The target is an NYN domain-containing protein from Flavobacterium.

Target sequence: MFLDYTREFFVKKSLKNNLKTIKNEVFTSNIQTIGLLVDESNFRQSKELIKELEANGIAPKNIKIVAYRRKFDKKKEYSRPTFGKKHIDWKGQVTEVFLNEFADTEFDLLISYYEEETPILMMITSKSKAKFKVGFSSVDDKLNRWMINTTIAEYKLFISELFKYLKSIK

Starting minibinder sequence: ELEPIPPSAIEGQYRDEDGNEIFVEPSDDGRTANARFEFRDSRLQLAFPGEAFRDARGRLVLRLVDDDFTIDLHLTDDNELVPD

Every structure and every change in binding described here is computed from predicted interfaces, and none is measured.

Our first trial is p.Gln45Tyr + p.Pro49Lys, which at first pass is predicted to hurt binding. Binder Gln45 sits on the fourth strand, pairs its backbone with target Met147 and hydrogen-bonds to target Ser137. Tyrosine keeps the pairing but moves its hydrogen bond to target Asn149, while Lys49 gives up proline's faint contact with target Arg145. The binder shifts, and its Asn34 loses hydrogen bonds to target Asp141 and Arg145, which may explain the decline. We keep the starting design.

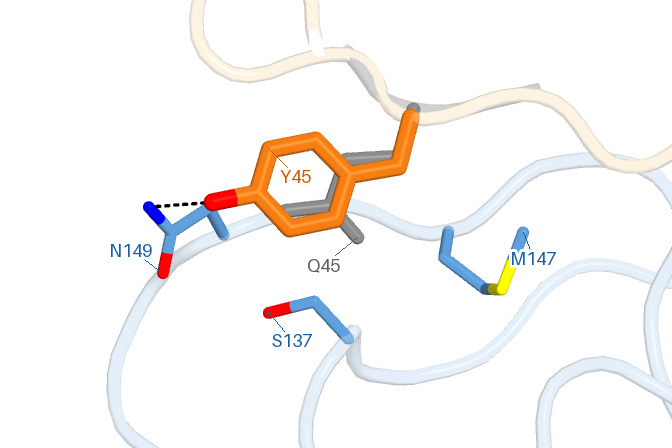
p.Gln45Tyr near target Ser137, Met147 and Asn149, with the old binder laid onto the new pose, the old side chain gray, the new one orange and target residues blue. The close-ups each come from a single predicted structure, whose polar contacts are dashed; a bond that most other predictions lack is treated as absent in the text.

If we make p.Glu21Ile + p.Phe37Thr, binding would probably improve. Both are binder strand positions that only graze the target. Ile21 makes no lasting contact, and Thr37 brushes target Tyr5 where phenylalanine brushed Leu3 and Thr6. These contacts hardly explain the gain. Elsewhere, binder Leu46 reaches target Tyr165 and the backbone of binder Asp41 bonds to target Lys164, so perhaps the binder seats itself better. Both edits enter the best design so far.

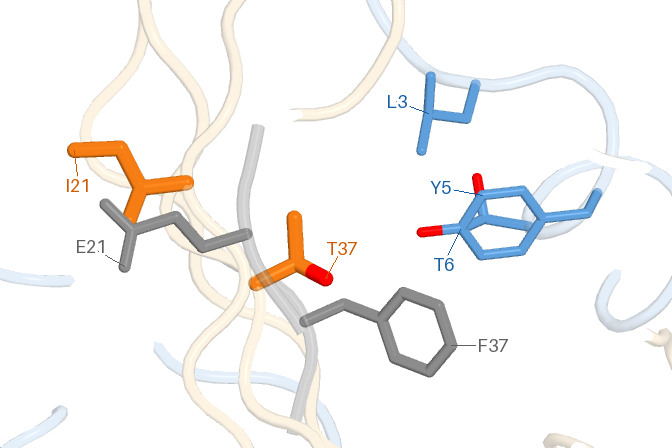
p.Phe37Thr and p.Glu21Ile with target Leu3, Tyr5 and Thr6.

Predicted binding under p.Arg43Tyr + p.Leu46Phe is severely impaired. In the loop before the binder's fourth strand, Arg43 hydrogen-bonds to target Asn149 and Glu161. Tyrosine retains the bonds made by its backbone but loses the side-chain bond to Asn149, along with a positive charge beside the glutamate. On the strand, the larger Phe46 leaves target Thr6 and Tyr165 for Arg7, Phe10 and Val11, and the binder moves. Either edit could be responsible, and we drop both.

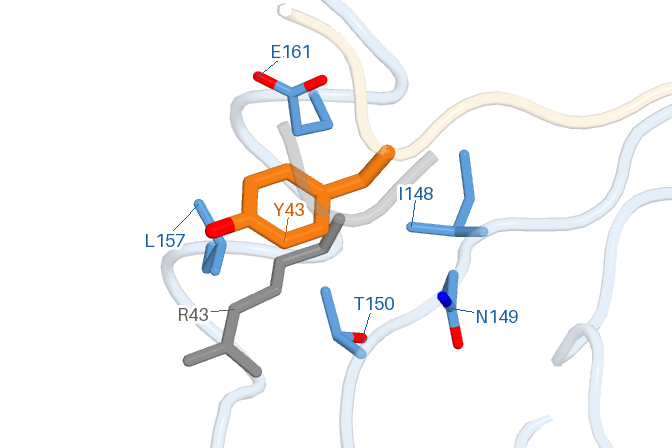
p.Arg43Tyr with target Asn149, Thr150, Leu157 and Glu161.

Under p.Phe39Tyr + p.Phe48Leu, modelled binding is worse. Tyr39, in a binder loop, stays against target Phe2 and adds Thr6. Leu48, on the fourth strand, holds target Phe9 but loses Thr6. Binder Leu46 also parts from target Tyr165, and binder Asp67 loses its salt bridge to target Lys13. A smaller residue at 48 may fill this nonpolar patch less well, although the added hydroxyl at 39 could matter too. Neither edit stays.

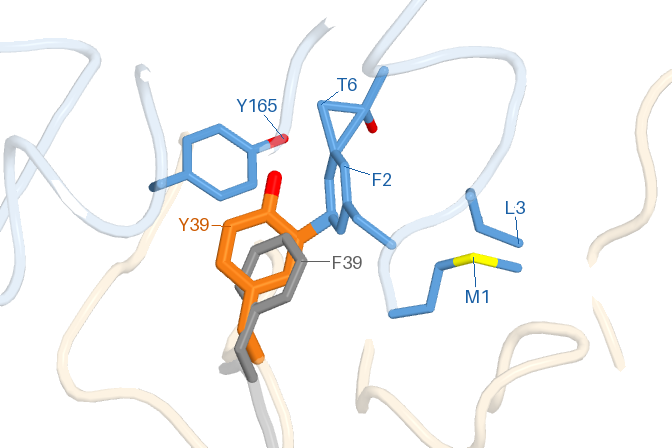
p.Phe39Tyr with target Phe2, Leu3, Thr6 and Tyr165.

The binder with p.Leu44Met + p.Phe48Tyr is a stronger predicted hit than the best design so far. Both edits lie on its fourth strand. Leu44 rests against target Tyr165, whereas the longer, flexible methionine also reaches Trp146 and Ile148. Tyr48 keeps target Phe9 and exchanges Thr6 for Arg145, a reasonable neighbour for a ring with a polar tip. In addition, binder Asp18 gains a hydrogen bond to the backbone of target Phe2. Fuller packing plausibly explains the gain, though we cannot divide the credit. We carry both edits forward.

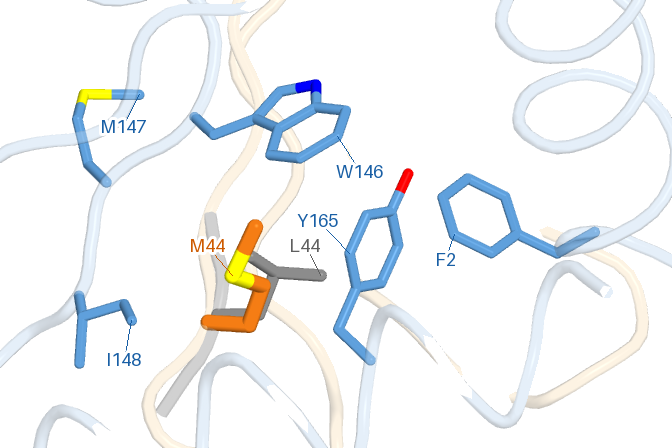
p.Leu44Met with target Trp146, Ile148 and Tyr165.

A quick look at p.Asp18Pro + p.Leu46Glu suggests weaker predicted binding. Proline in the binder's loop touches target Met1 but gives up aspartate's hydrogen bond to Phe2. Binder Leu46 nestles among target Thr6, Trp146 and Tyr165, and glutamate there hydrogen-bonds to the threonine and tyrosine. Those bonds may not repay the cost of taking a charge out of water and setting it among aromatic rings. We set the pair aside.

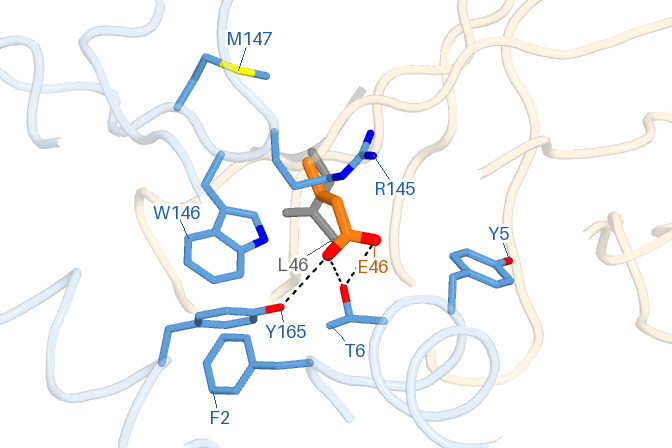
p.Leu46Glu with target Thr6, Trp146 and Tyr165.

Were we to make p.Ser42Gln + p.Thr70Glu, binding would probably be badly compromised. Binder Ser42, in the loop, only skims target Glu161 and Lys164, and binder Thr70, on the sixth strand, only skims target Phe9 and Lys12. The variant has no reliable predicted placement, and such light contacts do not tell us why. Perhaps the loop needs a small residue to hold its shape. We keep serine and threonine.

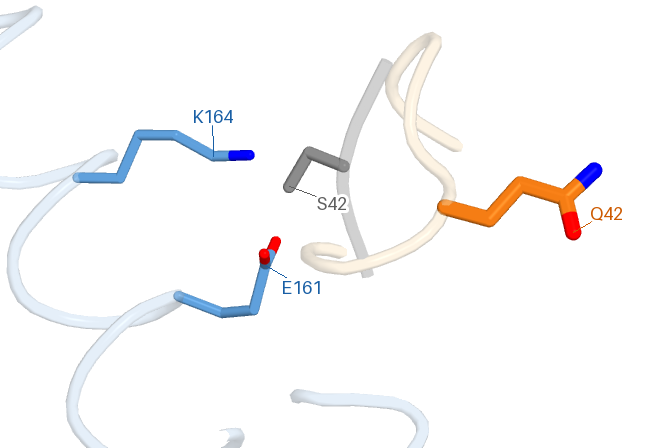
p.Ser42Gln laid onto the earlier pose, beside target Glu161 and Lys164.

Binding under p.Asn34Lys + p.Gln45Phe is expected to be impaired. On the binder's third strand, Lys34 replaces a hydrogen bond to target Asp141 with a salt bridge. However, binder Arg36 loses its own bridge to that aspartate, so the two positive charges may be competing. Phe45 keeps the backbone pairing with target Met147 and adds contact with Asn149, while Arg36 comes away from Met147. Neither edit is kept.

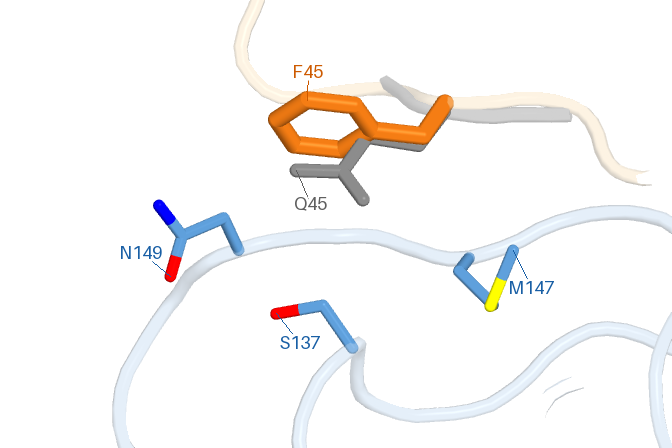
p.Gln45Phe with target Ser137, Met147 and Asn149.

Under p.Arg36His + p.Arg43Thr, predicted binding is far worse. Binder Arg36 forms a salt bridge with target Asp141 and lies against Met147, while binder Arg43 reaches target Asn149, Thr150 and Glu161. Histidine and threonine are shorter and largely or wholly uncharged, so they probably cannot do the same work near those acidic residues. No dependable complex emerges, and both arginines stay.

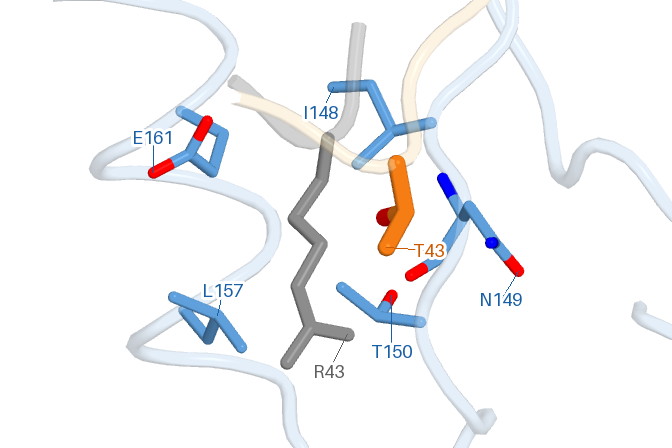
p.Arg43Thr laid onto the earlier pose, near target Asn149, Thr150 and Glu161.

The binder with p.Ser42Tyr + p.Asp66Trp is a much weaker predicted hit than the best design so far. Asp66, on its fifth strand, touches target Phe9 and forms a salt bridge with Lys13. Tryptophan cannot make that bridge, and tyrosine adds a large ring to the loop at 42. Lost charge pairing and crowding are both possible causes, but the placement is too uncertain to show new contacts. We discard both edits.

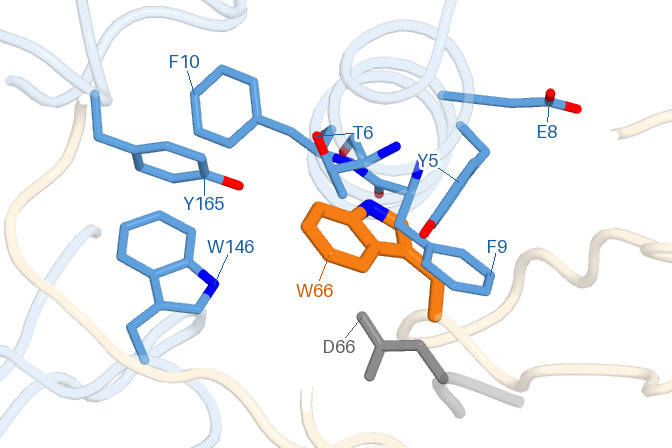
p.Asp66Trp laid onto the earlier pose, near target Tyr5, Phe9 and Phe10.

On a first look, p.Arg43Leu + p.Leu64Phe seems to hurt predicted binding greatly. Binder Leu43 keeps its backbone bonds but, like tyrosine before it, loses the side-chain bond to target Asn149. Leu64, on the binder's fifth strand, lies against target Tyr5 and Phe9, yet the bigger phenylalanine finds no stable contact. The binder shifts and loses its hold on target Phe2 and its Asp67 bridge to target Lys13. Extra nonpolar surface seems of little use if it does not fit, and we keep neither edit.

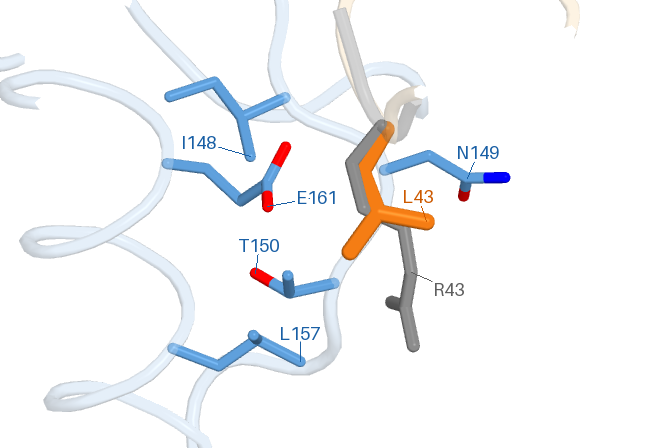
p.Arg43Leu near target Asn149, Leu157 and Glu161, with the old binder laid onto the new pose.

If p.Glu17Asp + p.Asp41Tyr were made, binding would probably suffer heavily. Both sit in binder loops. Glu17 hardly meets target Met1, and Asp41 bonds through its backbone to target Lys164. Tyrosine could in principle keep that bond, but it removes a negative charge near the lysine and may reshape the loop. With no trustworthy complex to inspect, that remains a guess. The pair is dropped.

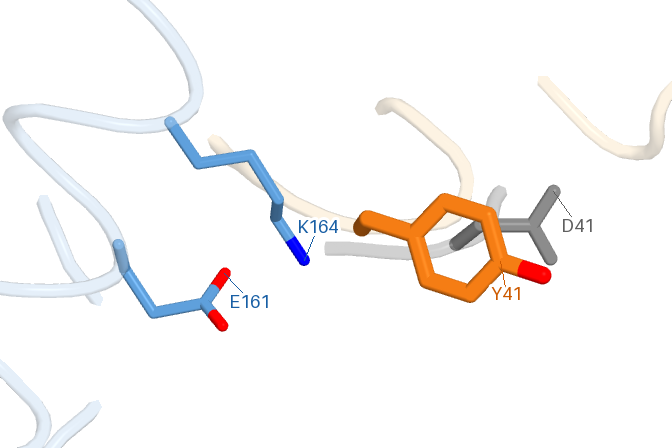
p.Asp41Tyr laid onto the earlier pose, beside target Glu161 and Lys164.

Modelled binding under p.Glu17Asp + p.Leu64Ala is sharply impaired. Binder Asp17 makes no lasting contact, and Ala64 touches target Phe10 in place of Tyr5 and Phe9. As the binder moves, its Asp18 leaves target Phe2 and its Asn34 loses target Asp141. Both a larger and a smaller residue at 64 have now accompanied a shift, suggesting that leucine is the size that fits, although each came with another edit. We keep Glu17 and Leu64.

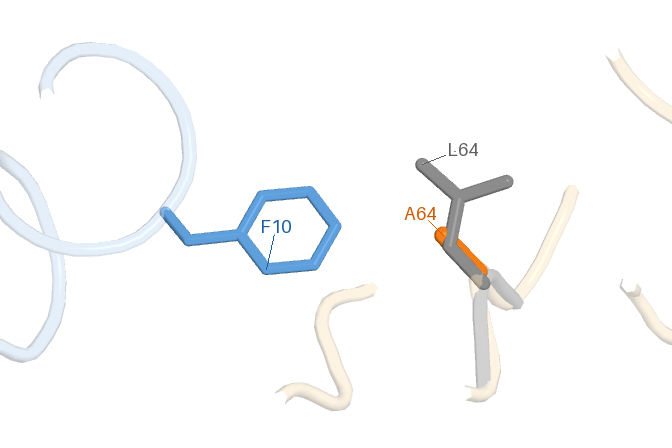
p.Leu64Ala near target Phe10, with the old binder laid onto the new pose.

Under p.Phe39Met + p.Leu64Phe, computed binding is much worse. In the best design so far, binder Phe39 lies against both target Leu3 and Tyr165. Methionine holds neither, and Phe64 again fails to settle on the target. The binder shifts, and its Leu46 loses target Thr6. The edits appear to loosen two parts of the same nonpolar surface, and both are left behind.

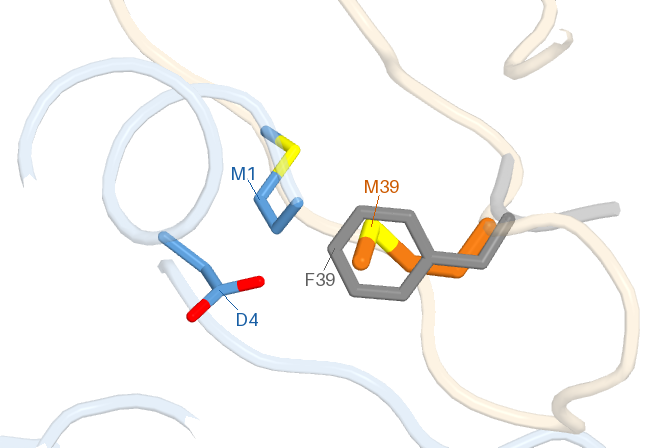
p.Phe39Met near target Met1 and Asp4, with the old binder laid onto the new pose.

The binder with p.Thr37Ile + p.Arg43Tyr is a far weaker predicted hit than the best design so far. Ile37, on its third strand, meets target Phe10 as the binder moves and loses contacts with target Phe2 and Leu3. Tyr43 keeps its backbone pairing with target Asn149 but loses the side-chain bond there and the backbone bond to Glu161. The repeated declines point toward a need for arginine at 43, without isolating it. Neither edit stays.

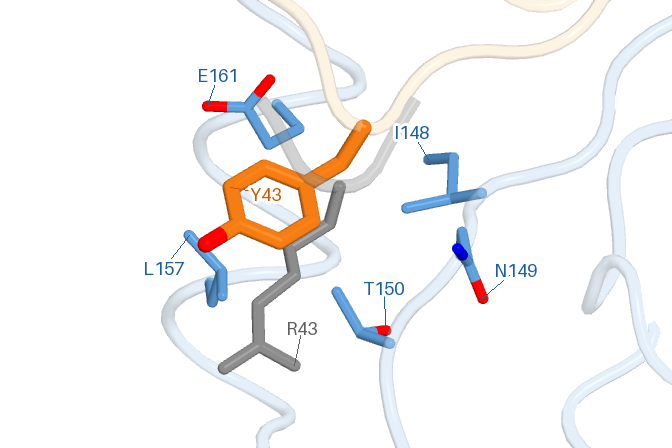
p.Arg43Tyr with target Asn149, Thr150, Leu157 and Glu161.

At first pass, p.Ser42Asn + p.Ile71Leu is predicted to hurt binding badly. Binder Asn42 comes closer to target Lys164, while its neighbour Arg43 trades target Thr150 for Leu157. On the binder's sixth strand, Ile71 spans target Tyr5, Glu8 and Phe9, but leucine keeps only Tyr5. Isoleucine's branch near the backbone suits a strand and may fit this helix better, though the contact changes look modest for so large a drop. We pass over both edits.

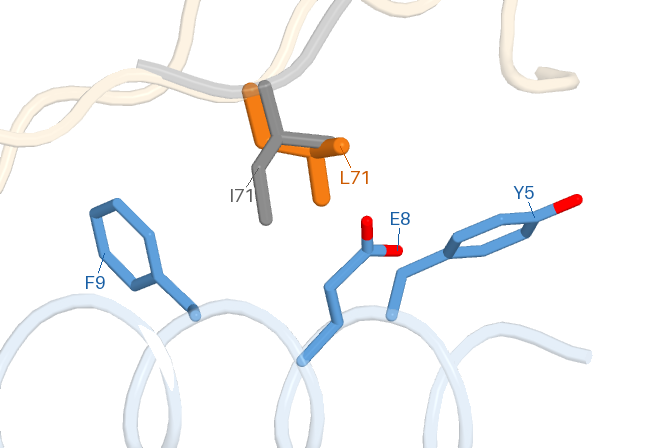
p.Ile71Leu with target Tyr5, Glu8 and Phe9.

With p.Phe39Thr + p.Ala47Arg, binding would probably be deeply compromised. Threonine removes the binder ring that touches target Leu3 and Tyr165. Binder Ala47, on the fourth strand, sits against target Asp141 and pairs its backbone with Arg145. An arginine might look attractive beside the aspartate, but it may crowd that close pairing. The prediction settles on no clear arrangement, and both edits are dropped.

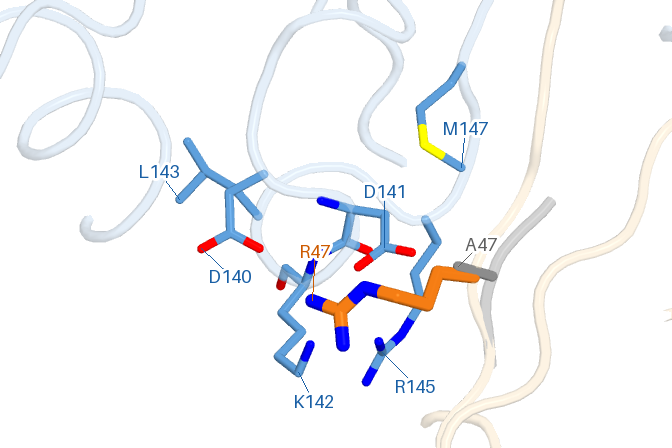
p.Ala47Arg laid onto the earlier pose, near target Asp141, Arg145 and Met147.

Predicted binding under p.Ser42Asp + p.Ala47Ser is greatly impaired, again without a credible placement. Binder Asp42 would bring a negative charge near target Glu161, although neutral replacements there also accompanied large drops. Binder Ser47 adds only a hydroxyl beside target Asp141 and Arg145, so bulk alone is an unlikely explanation. The cause remains unresolved, and we keep neither edit.

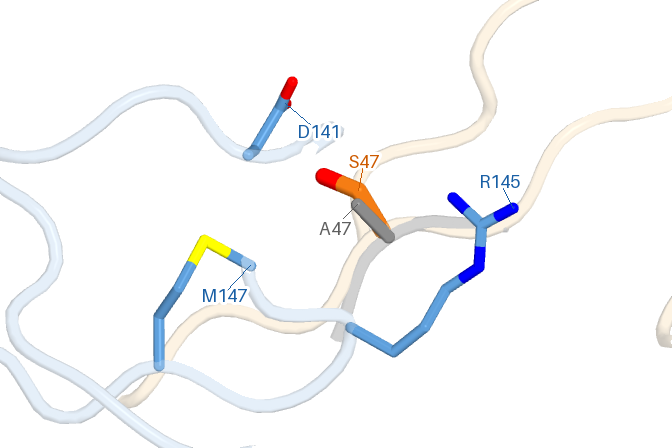
p.Ser42Asp's companion edit, p.Ala47Ser, laid onto the earlier pose near target Asp141, Arg145 and Met147.

The best design overall therefore carries p.Glu21Ile + p.Phe37Thr + p.Leu44Met + p.Phe48Tyr. It is predicted to bind far better than the starting design, and its interface is modelled with confidence.

Final sequence: ELEPIPPSAIEGQYRDEDGNIIFVEPSDDGRTANARTEFRDSRMQLAYPGEAFRDARGRLVLRLVDDDFTIDLHLTDDNELVPD

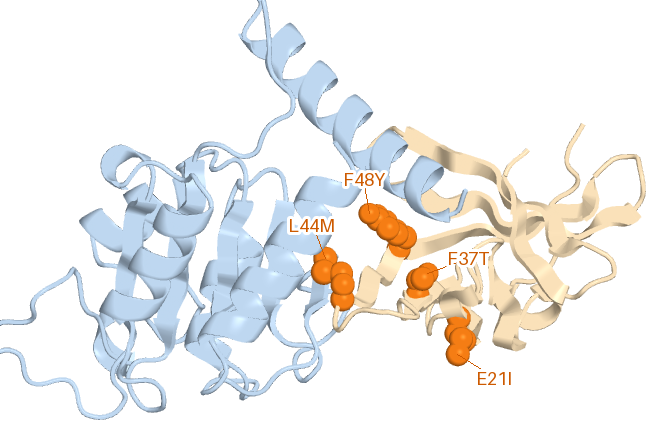
The final complex, with the target pale blue, the binder pale orange and the side chains that differ from the start as orange spheres.

So what does this target want? The predictions favor a binder that pairs its backbone, at positions 43, 45 and 47, with target Asn149, Met147 and Arg145. Alongside that pairing, they favor well-fitted nonpolar side chains: methionine at 44 and leucine at 46 against target Trp146 and Tyr165, and phenylalanine at 39 against target Leu3 and Tyr165. Binder Tyr48, Leu64, Phe69 and Ile71 cover the target helix around Tyr5 and Phe9.

Around this core, the predictions favor polar partners. Binder Asn34 and Arg36 meet target Asp141, binder Arg43 reaches target Asn149 and Glu161, and binder Asp18 bonds to the backbone of target Phe2. Binder aspartates 66 to 68 face target Lys13 and Lys16.

They disfavor a charge or a larger ring at binder position 46, aromatic rings at 45, a change of size at 64, and the replacement of Phe39, Ser42, Arg43 or Ala47. Because every edit came with a partner, these are preferences inferred from pairs, and no single substitution has been tested alone.